User: How can a small helical binder cover exposed hydrophobic side chains while satisfying the polar groups scattered among them? That is the problem at this site on a nuclear transport factor 2 family protein from Moraxellaceae.

Target: MRYLCFVLALLSSSAFAFEKITDDAIKQLLSQHSTFVMQKEPEKLMALFADSYQQFDKKQQKITTKDELKKIYNGNFMVAKLIINTIQLTNSKIADDGLHAQINTHLFNRYLIEYAEKQNVLTQEEDWQSDIFLENGQLKYLKTEKTN

Starting 67-residue minibinder: MSDLLSLIFKYIIKTGDADLIDFIMEKFGMTPKELLEKARKNGDSSDAWAFIQILKQNGIDVDDLRQ

Backbone model:
């Protein structure tokens, strides 16, 4: 029992060591996000999203859950032969607690699609505002909203 | 993050590309009815109507949508 109490105290100290969001941590999240999209790694990609994650689209007044987002990404991975993705940080506001932040990003997507002996490149450019938070030393998306 | 399928539906509406319609139905294992249902969820009502017209123009059966 003493050994268990000591272990719990160490876990509390370790959790405290990963308490704060920095600009470098945000850039790492965005780099991982882009990498996992381009590598078509759905499990690694979805680990960047909270279980309660919600995506909002004000124009269509639509909410997308984490499970629905996974289906969207899997569909993209099935359809596109190659994905080129970049995510550019345009603004960040880190909360006073250092555990939450709001960020703005520009997303650039290029999809190579091959069908009927044709090739087509489809492109998409989006602006997003996202709420992110630190969970067990890992930065995750809690909420994203398309701003354009 | 927006899905590629929505972008493809808009491209089909713009170009009328029947080969891309067949590609999507094959990749997702969709019937024409299922494809139309997906298009309705991904666009507004004017996009859905335009997509129905493209299906008809390419001989794809949409008759069960009249009811």
């Amino acid at each position: 029992m003493r050994y268990l109490c000591f272990v719990l105290a160490l876990l509390s100290s370790s959790a405290f060591a990963f308490e704060k969001i920095t600009d470098d941590a945000i850039k790492q999240l965005l780099s991982q996000h882009s990498t996992f999209v381009m590598q078509k790694e759905p499990e690694k990609l979805m680990a960047l999203f909270a279980d309660s994650y919600q995506q909002f689209d004000k124009k269509q007044q639509k909410i997308t859950t984490k499970d629905e987002l996974k289906k969207i990404y899997n569909g993209n991975f099935m359809v596109a032969k190659l994905i080129i993705n970049t995510i550019q940080l345009t603004n960040s506001k880190i909360a006073d607690d250092g555990l939450h932040a709001q960020i703005n990003t520009h997303l650039f997507n290029r999809y190579l699609i091959e069908y009927a002996e044709k090739q087509n490149v489809l492109t998409q450019e989006e602006d997003w505002q996202s709420d992110i938070f630190l969970e067990n030393g890992q930065l995750k998306y809690l909420k994203t909203e398309k701003t354009n | 993050m927006s899905d590629l399928l929505s972008l493809i539906f808009k491209y089909i509406i713009k170009t009328g590309d029947a080969d891309l319609i067949d590609f999507i139905m094959e990749k997702f294992g969709m019937t024409p009815k299922e494809l139309l249902e997906k298009a309705r969820k991904n666009g507004d009502s004017s996009d859905a109507w335009a997509f129905i017209q493209i299906l008809k123009q390419n001989g794809i059966d949409v008759d069960d949508l009249r009811q």

Model: The starting binder sets its N-terminal loop between a target helix and the neighboring strands. Its first two helices cover target V79, Y111, I113, Y115 and L122, while its D17 and D19 form salt bridges with target K118. All structures and outcomes here are computed rather than measured, so real binding may differ.

User: What affinity change is expected from the binder mutations M1->A and F28->H?

Model: None to speak of, so the starting design remains the baseline. A1 keeps the backbone hydrogen bond to target Q55 and contact with target Y73, but cannot reach target H33, L107 or W128. In helix 2, H28 covers target G75, M78 and V79 as phenylalanine does. Neither original side chain appears essential.

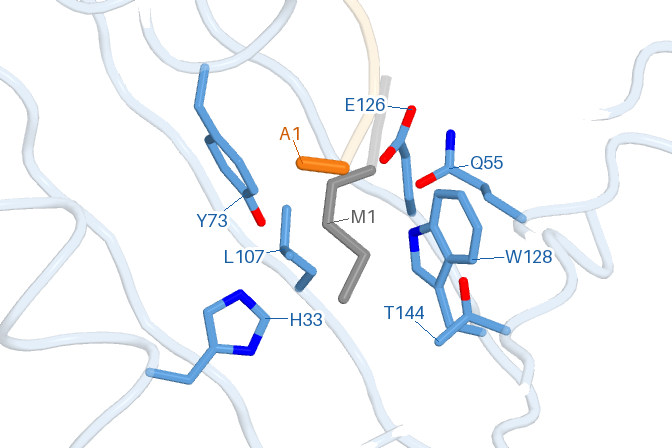
M1->A near target H33, Q55, Y73 and W128, with the old side chain gray, the new one orange and target residues blue. Dashes in these pictures mark polar contacts in a single prediction; the description keeps to bonds found in a majority of the models.

User: Rate D3->M with L4->W as positive, negative or null for affinity.

Model: Strongly negative, the prediction says. L4, at the start of helix 1, nestles between the target's helix and strand. W4 loses target A80, Y111 and I113 and the backbone hydrogen bond to target N76, lying along the helix instead. M3 gives up target I72. Tryptophan may be too bulky, though either mutation could contribute.

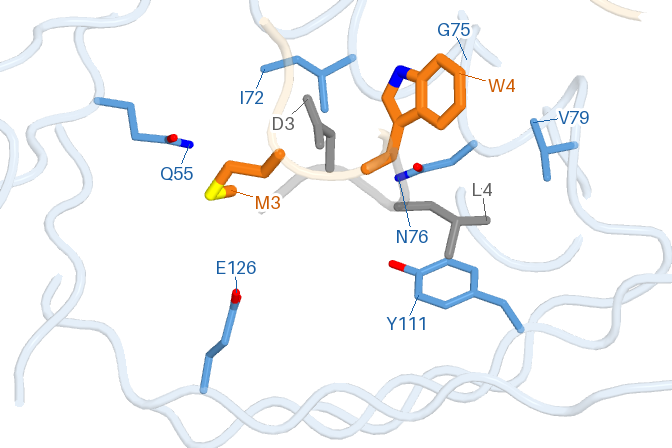
L4->W and D3->M with target I72, N76, V79 and Y111.

User: I need a binder at least as good as the baseline. Does M1->S with F28->L clear that bar?

Model: Yes, it is predicted to surpass it and becomes the baseline. S1 trades methionine's hydrophobic reach for a hydrogen bond to target Y73, while L28 still covers target M78 and V79. Binder S2 gains a backbone hydrogen bond to target N76, but it does so in the tied A1 variant too, so that alone seems insufficient.

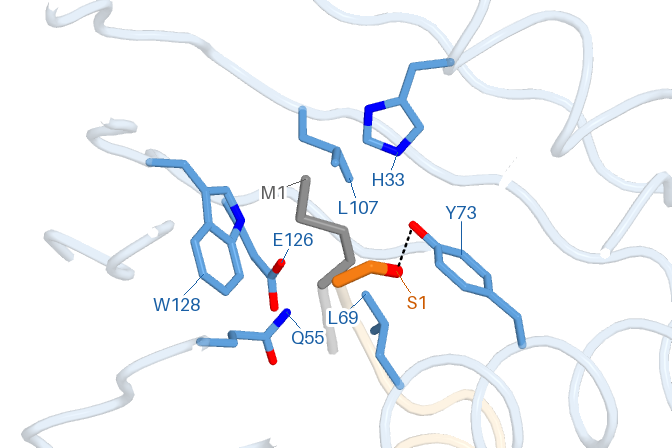
M1->S with target Q55, Y73 and W128.

User: Does combining I8->L, Y11->A and K27->Q raise, lower or preserve binding?

Model: It lowers predicted binding. In helix 1, Y11 hydrogen-bonds to target N120 and rests against target L122, and alanine hardly reaches either. L8 shifts from target I113 to L122, and Q27 in helix 2 only grazes target M78. Losing the tyrosine is a plausible cause.

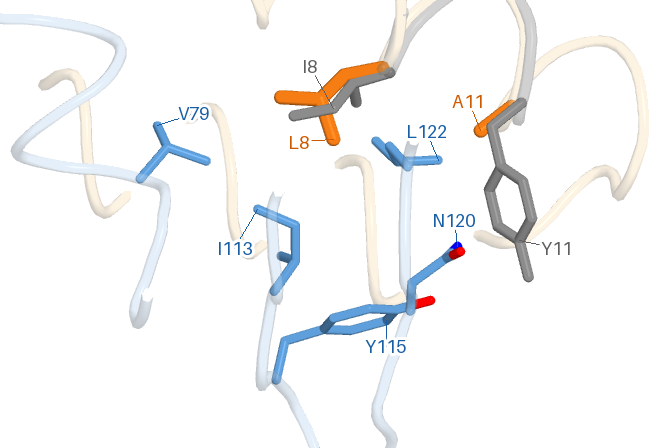
I8->L and Y11->A with target I113, N120 and L122.

User: Tag the variant with D19->W and K27->R as better, worse or tie.

Model: Far worse, as modelled. W19 in helix 2 spreads over target I113, Y115, K118, Q119 and N120 but forfeits the salt bridge to target K118. R27 leaves target M78 for Y115, and binder L4 and I8 lose target I113. The added surface apparently cannot repay the lost charge pair and shifted fit.

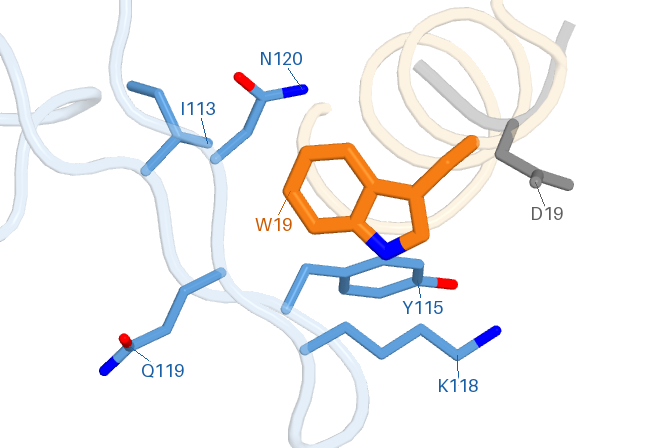
D19->W with target Y115, K118 and N120, the old binder overlaid on the new pose.

User: How is affinity expected to change with S1->I and L28->S?

Model: A decrease is expected. I1 swaps the hydrogen bond to target Y73 for a backbone bond to target Q55. S28 lets go of target M78 and V79, and binder K27 also leaves target M78. Uncovering that hydrophobic patch probably contributes.

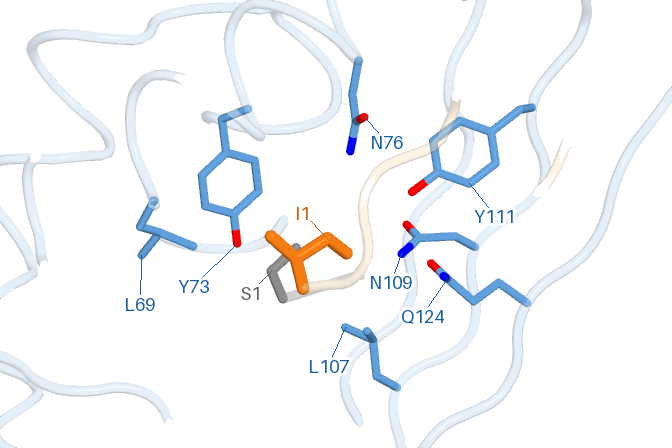
S1->I with target L69, Y73 and N76.

User: Is S2->T with L4->I positive, negative or null?

Model: Positive for predicted affinity, and this becomes the baseline. S2 hydrogen-bonds to target Q124 and E126, whereas T2 bonds to target Q55 and tucks against target L69, I72 and Y73. Threonine's hydroxyl and methyl seem to suit this mixed pocket. I4 retains target N76, V79 and Y111, and S1 gains a backbone bond to target E126. The two mutations' shares cannot be separated.

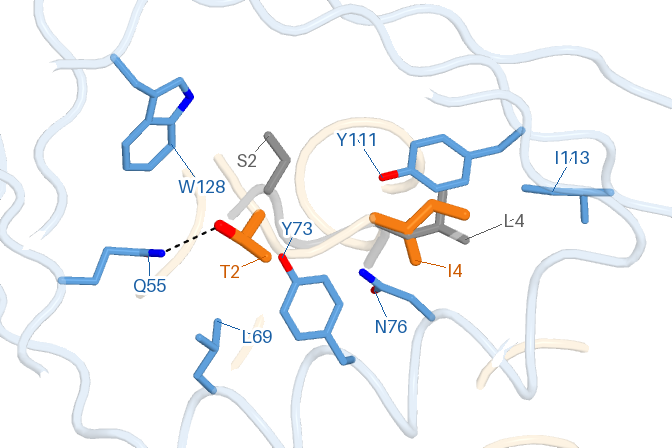
S2->T and L4->I with target Q55, L69, Y73, N76 and Y111.

User: Does T2->Y with L20->Y at least match that baseline?

Model: No, it is predicted to fall far short. Y2 reaches target H33 but loses target I72 and the hydrogen bond to target Q55. Y20 in helix 2 keeps leucine's partners and adds a bond to target N120, while binder Y11 loses target L122. The larger rings may crowd the interface.

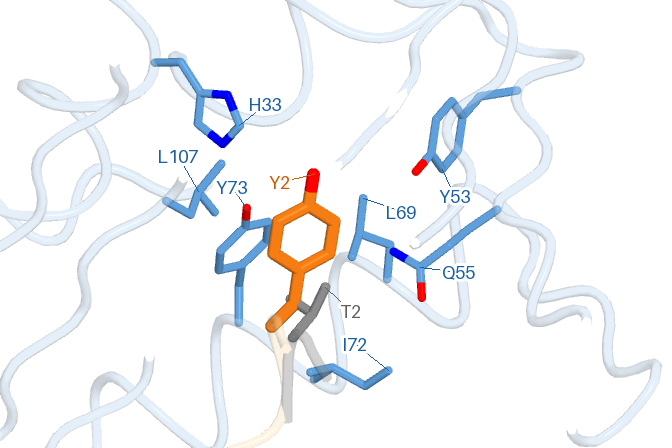
T2->Y with target H33, Q55, L69 and Y73.

User: Indicate whether I4->Q with K27->M raises, lowers or preserves binding.

Model: It sharply lowers modelled binding. In the baseline, I4 sits against target N76, V79 and Y111, and K27 against target M78. The variant cannot be placed reliably, so its contacts are unknown. Burying a polar amide at position 4 could be costly.

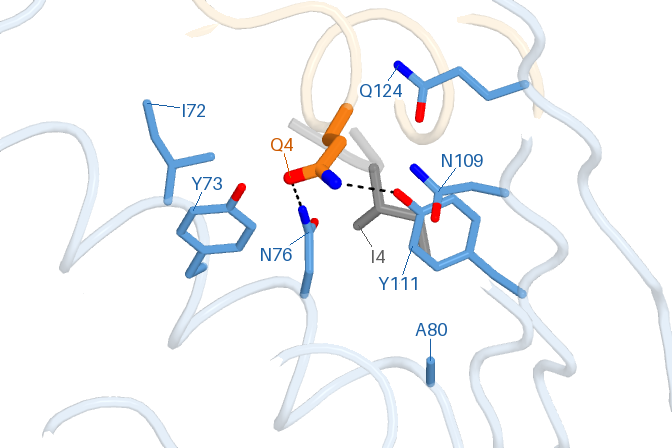
I4->Q with target N76, A80 and Y111.

User: Better, worse or tie for I4->P with N42->D?

Model: Much worse, by prediction. P4 loses target V79 and the backbone hydrogen bond to target N76, consistent with proline having no backbone NH. Nearby T2 loses target Q55, L69 and I72. In helix 3, D42 gains a backbone bond to target Q60 and a salt bridge with target K62, apparently too little to compensate.

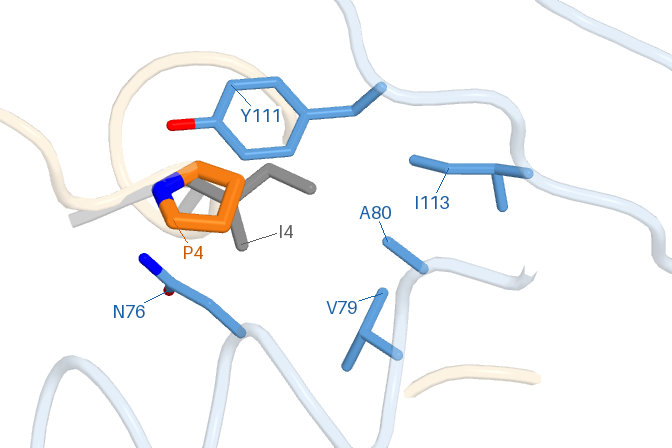
I4->P with target N76, V79 and Y111.

User: What should I expect for affinity from L7->N, K27->V and N42->S?

Model: A predicted decrease. L7 in helix 1 lies across target Y111, L122 and Q124, a strand surface that asparagine only skims. V27 touches target M78 and V79, and S42 gains a backbone bond to target Q60, so the missing leucine is the likeliest cause.

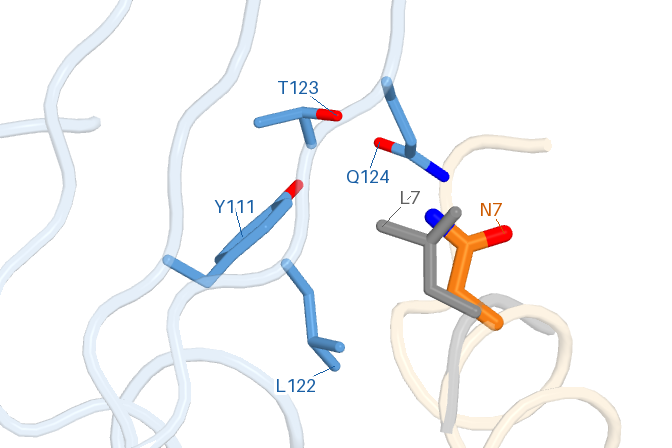
L7->N with target Y111, L122, T123 and Q124.

User: How would you rate D3->F with K41->N?

Model: Negative for computed affinity. F3 meets target I72 just as aspartate does, and position 41 in helix 3 stays at the fringe. However, binder T2 loses target Q55, L69 and I72, suggesting that the neighboring ring disturbs the N-terminal loop.

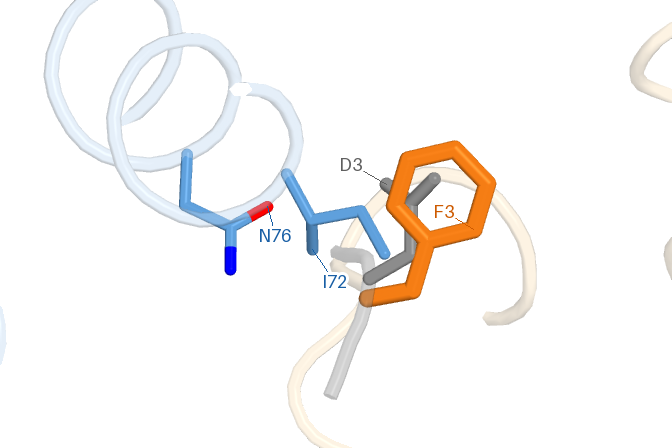
D3->F with target I72 and N76.

User: Is the variant with I8->V, K41->E and G43->V at least as good as the baseline?

Model: Yes, it is predicted to be better, and all three mutations carry forward. V8 has less contact with target L122 than isoleucine does, E41 only brushes target Q60 and K62, and loop residue V43 has no lasting target partner. These contacts do not explain the gain, though reversing a positive charge near target K62 might help.

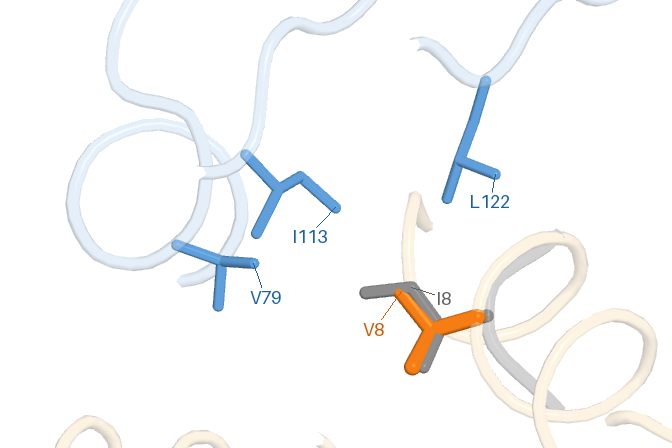
I8->V with target V79, I113 and L122.

User: Do I4->L, Y11->H and F23->Y together raise, lower or preserve binding?

Model: They preserve predicted binding, and the baseline stands. L4 keeps isoleucine's contacts and adds target A80. H11 reproduces tyrosine's hydrogen bond to target N120 and contact with target L122. In helix 2, Y23 keeps target V79, I113 and Y115 and adds a hydrogen bond to the target's V79 backbone, with no evident net benefit.

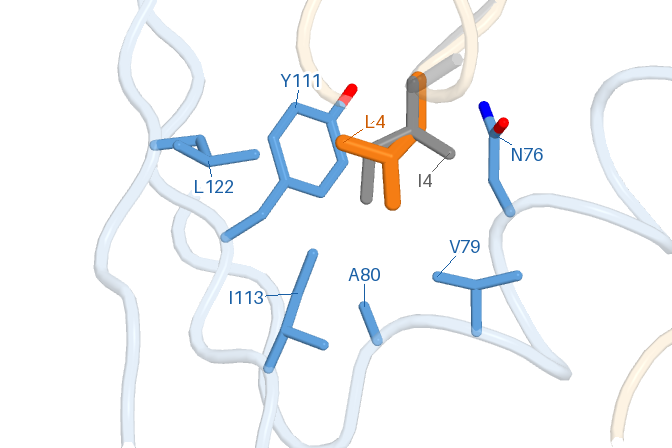
I4->L with target N76, V79, A80 and Y111.

User: Which tag fits I4->L with F9->I: better, worse or tie?

Model: Worse, according to the prediction. L4 again adds target A80, but T2 loses target Q55, L69 and I72. Position 9 in helix 1 makes no stable target contact with either side chain, so any effect there is probably indirect, perhaps through the binder's own packing.

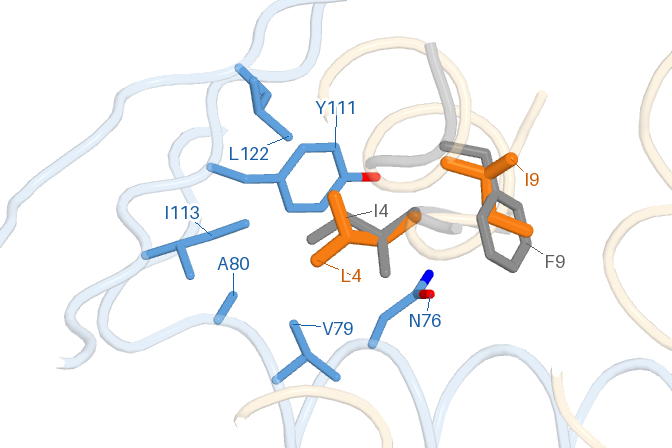
I4->L and F9->I with target V79, A80, Y111 and I113.

User: What is the expected affinity change for Y11->I, D17->N and F23->L?

Model: A large decrease is expected. I11 keeps target L122 but cannot hydrogen-bond to target N120. Loop residue D17 bonds to target Y115 and pairs with target K118, whereas neutral N17 does neither. L23 loses target V79. Any of these losses could matter.

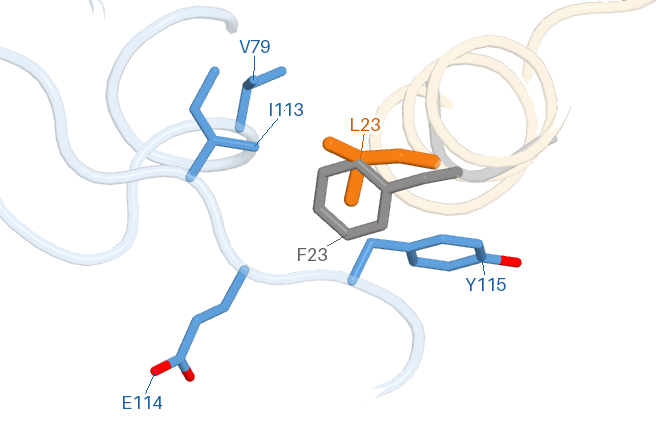
F23->L with target V79, I113 and Y115.

User: Rate just I4->L and Y11->H for affinity.

Model: Null, as predicted, so neither is kept. L4 again reaches target A80, and H11 holds target N120 and L122. Since the pair ties with or without F23->Y, that mutation looks neutral. Leucine's tolerance here also points to F9->I as the earlier liability.

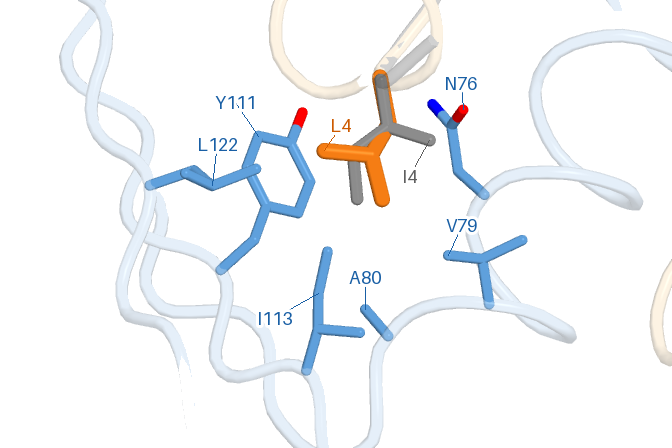
I4->L with target A80, Y111 and I113.

User: Does F23->H with I24->V meet the baseline's standard?

Model: Yes, it is predicted to match it, leaving the baseline unchanged. H23 stays against target I113 and Y115 and replaces packing against target V79 with a hydrogen bond to its backbone. In the same helix, V24 scarcely reaches target V79, K27 picks it up, and L28 loses target M78. These exchanges may balance.

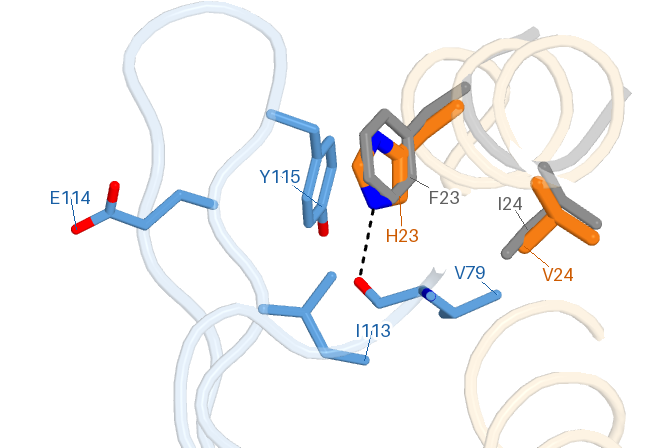
F23->H and I24->V with target V79, I113 and Y115.

User: Which design is best overall, and what does this target want?

Model: The best carries M1->S, S2->T, L4->I, I8->V, F28->L, K41->E and G43->V. It is predicted to be far better than the start, with a confidently modelled interface.

Final design: STDILSLVFKYIIKTGDADLIDFIMEKLGMTPKELLEKARENVDSSDAWAFIQILKQNGIDVDDLRQ

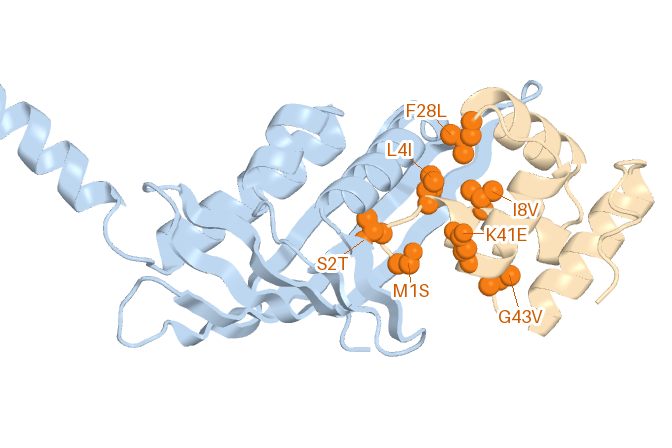
The final complex, with the target pale blue, the binder pale orange and side chains that differ from the start as orange spheres.

Because the mutations come in groups, preferences at single positions are inferences. The predictions favor a compact N-terminus on the binder: serine at 1, and threonine at 2 to bond with target Q55 while fitting against target L69, I72 and Y73. They favor isoleucine or leucine at 4, with its backbone bonded to target N76, and leucine at 7 over target Y111 and L122.

Binder position 11 suits a ring that can hydrogen-bond to target N120, either tyrosine or histidine. Aspartates at 17 and 19 complement target K118. Position 23 accepts phenylalanine, tyrosine or histidine against target I113 and Y115, and leucine at 28 covers target M78 and V79.

The predictions disfavor variants with large rings at binder positions 2 to 4, proline or glutamine at 4, small polar residues at 7 or 28, or the loss of either salt bridge to target K118. New contacts elsewhere do not appear to make up for disturbing these.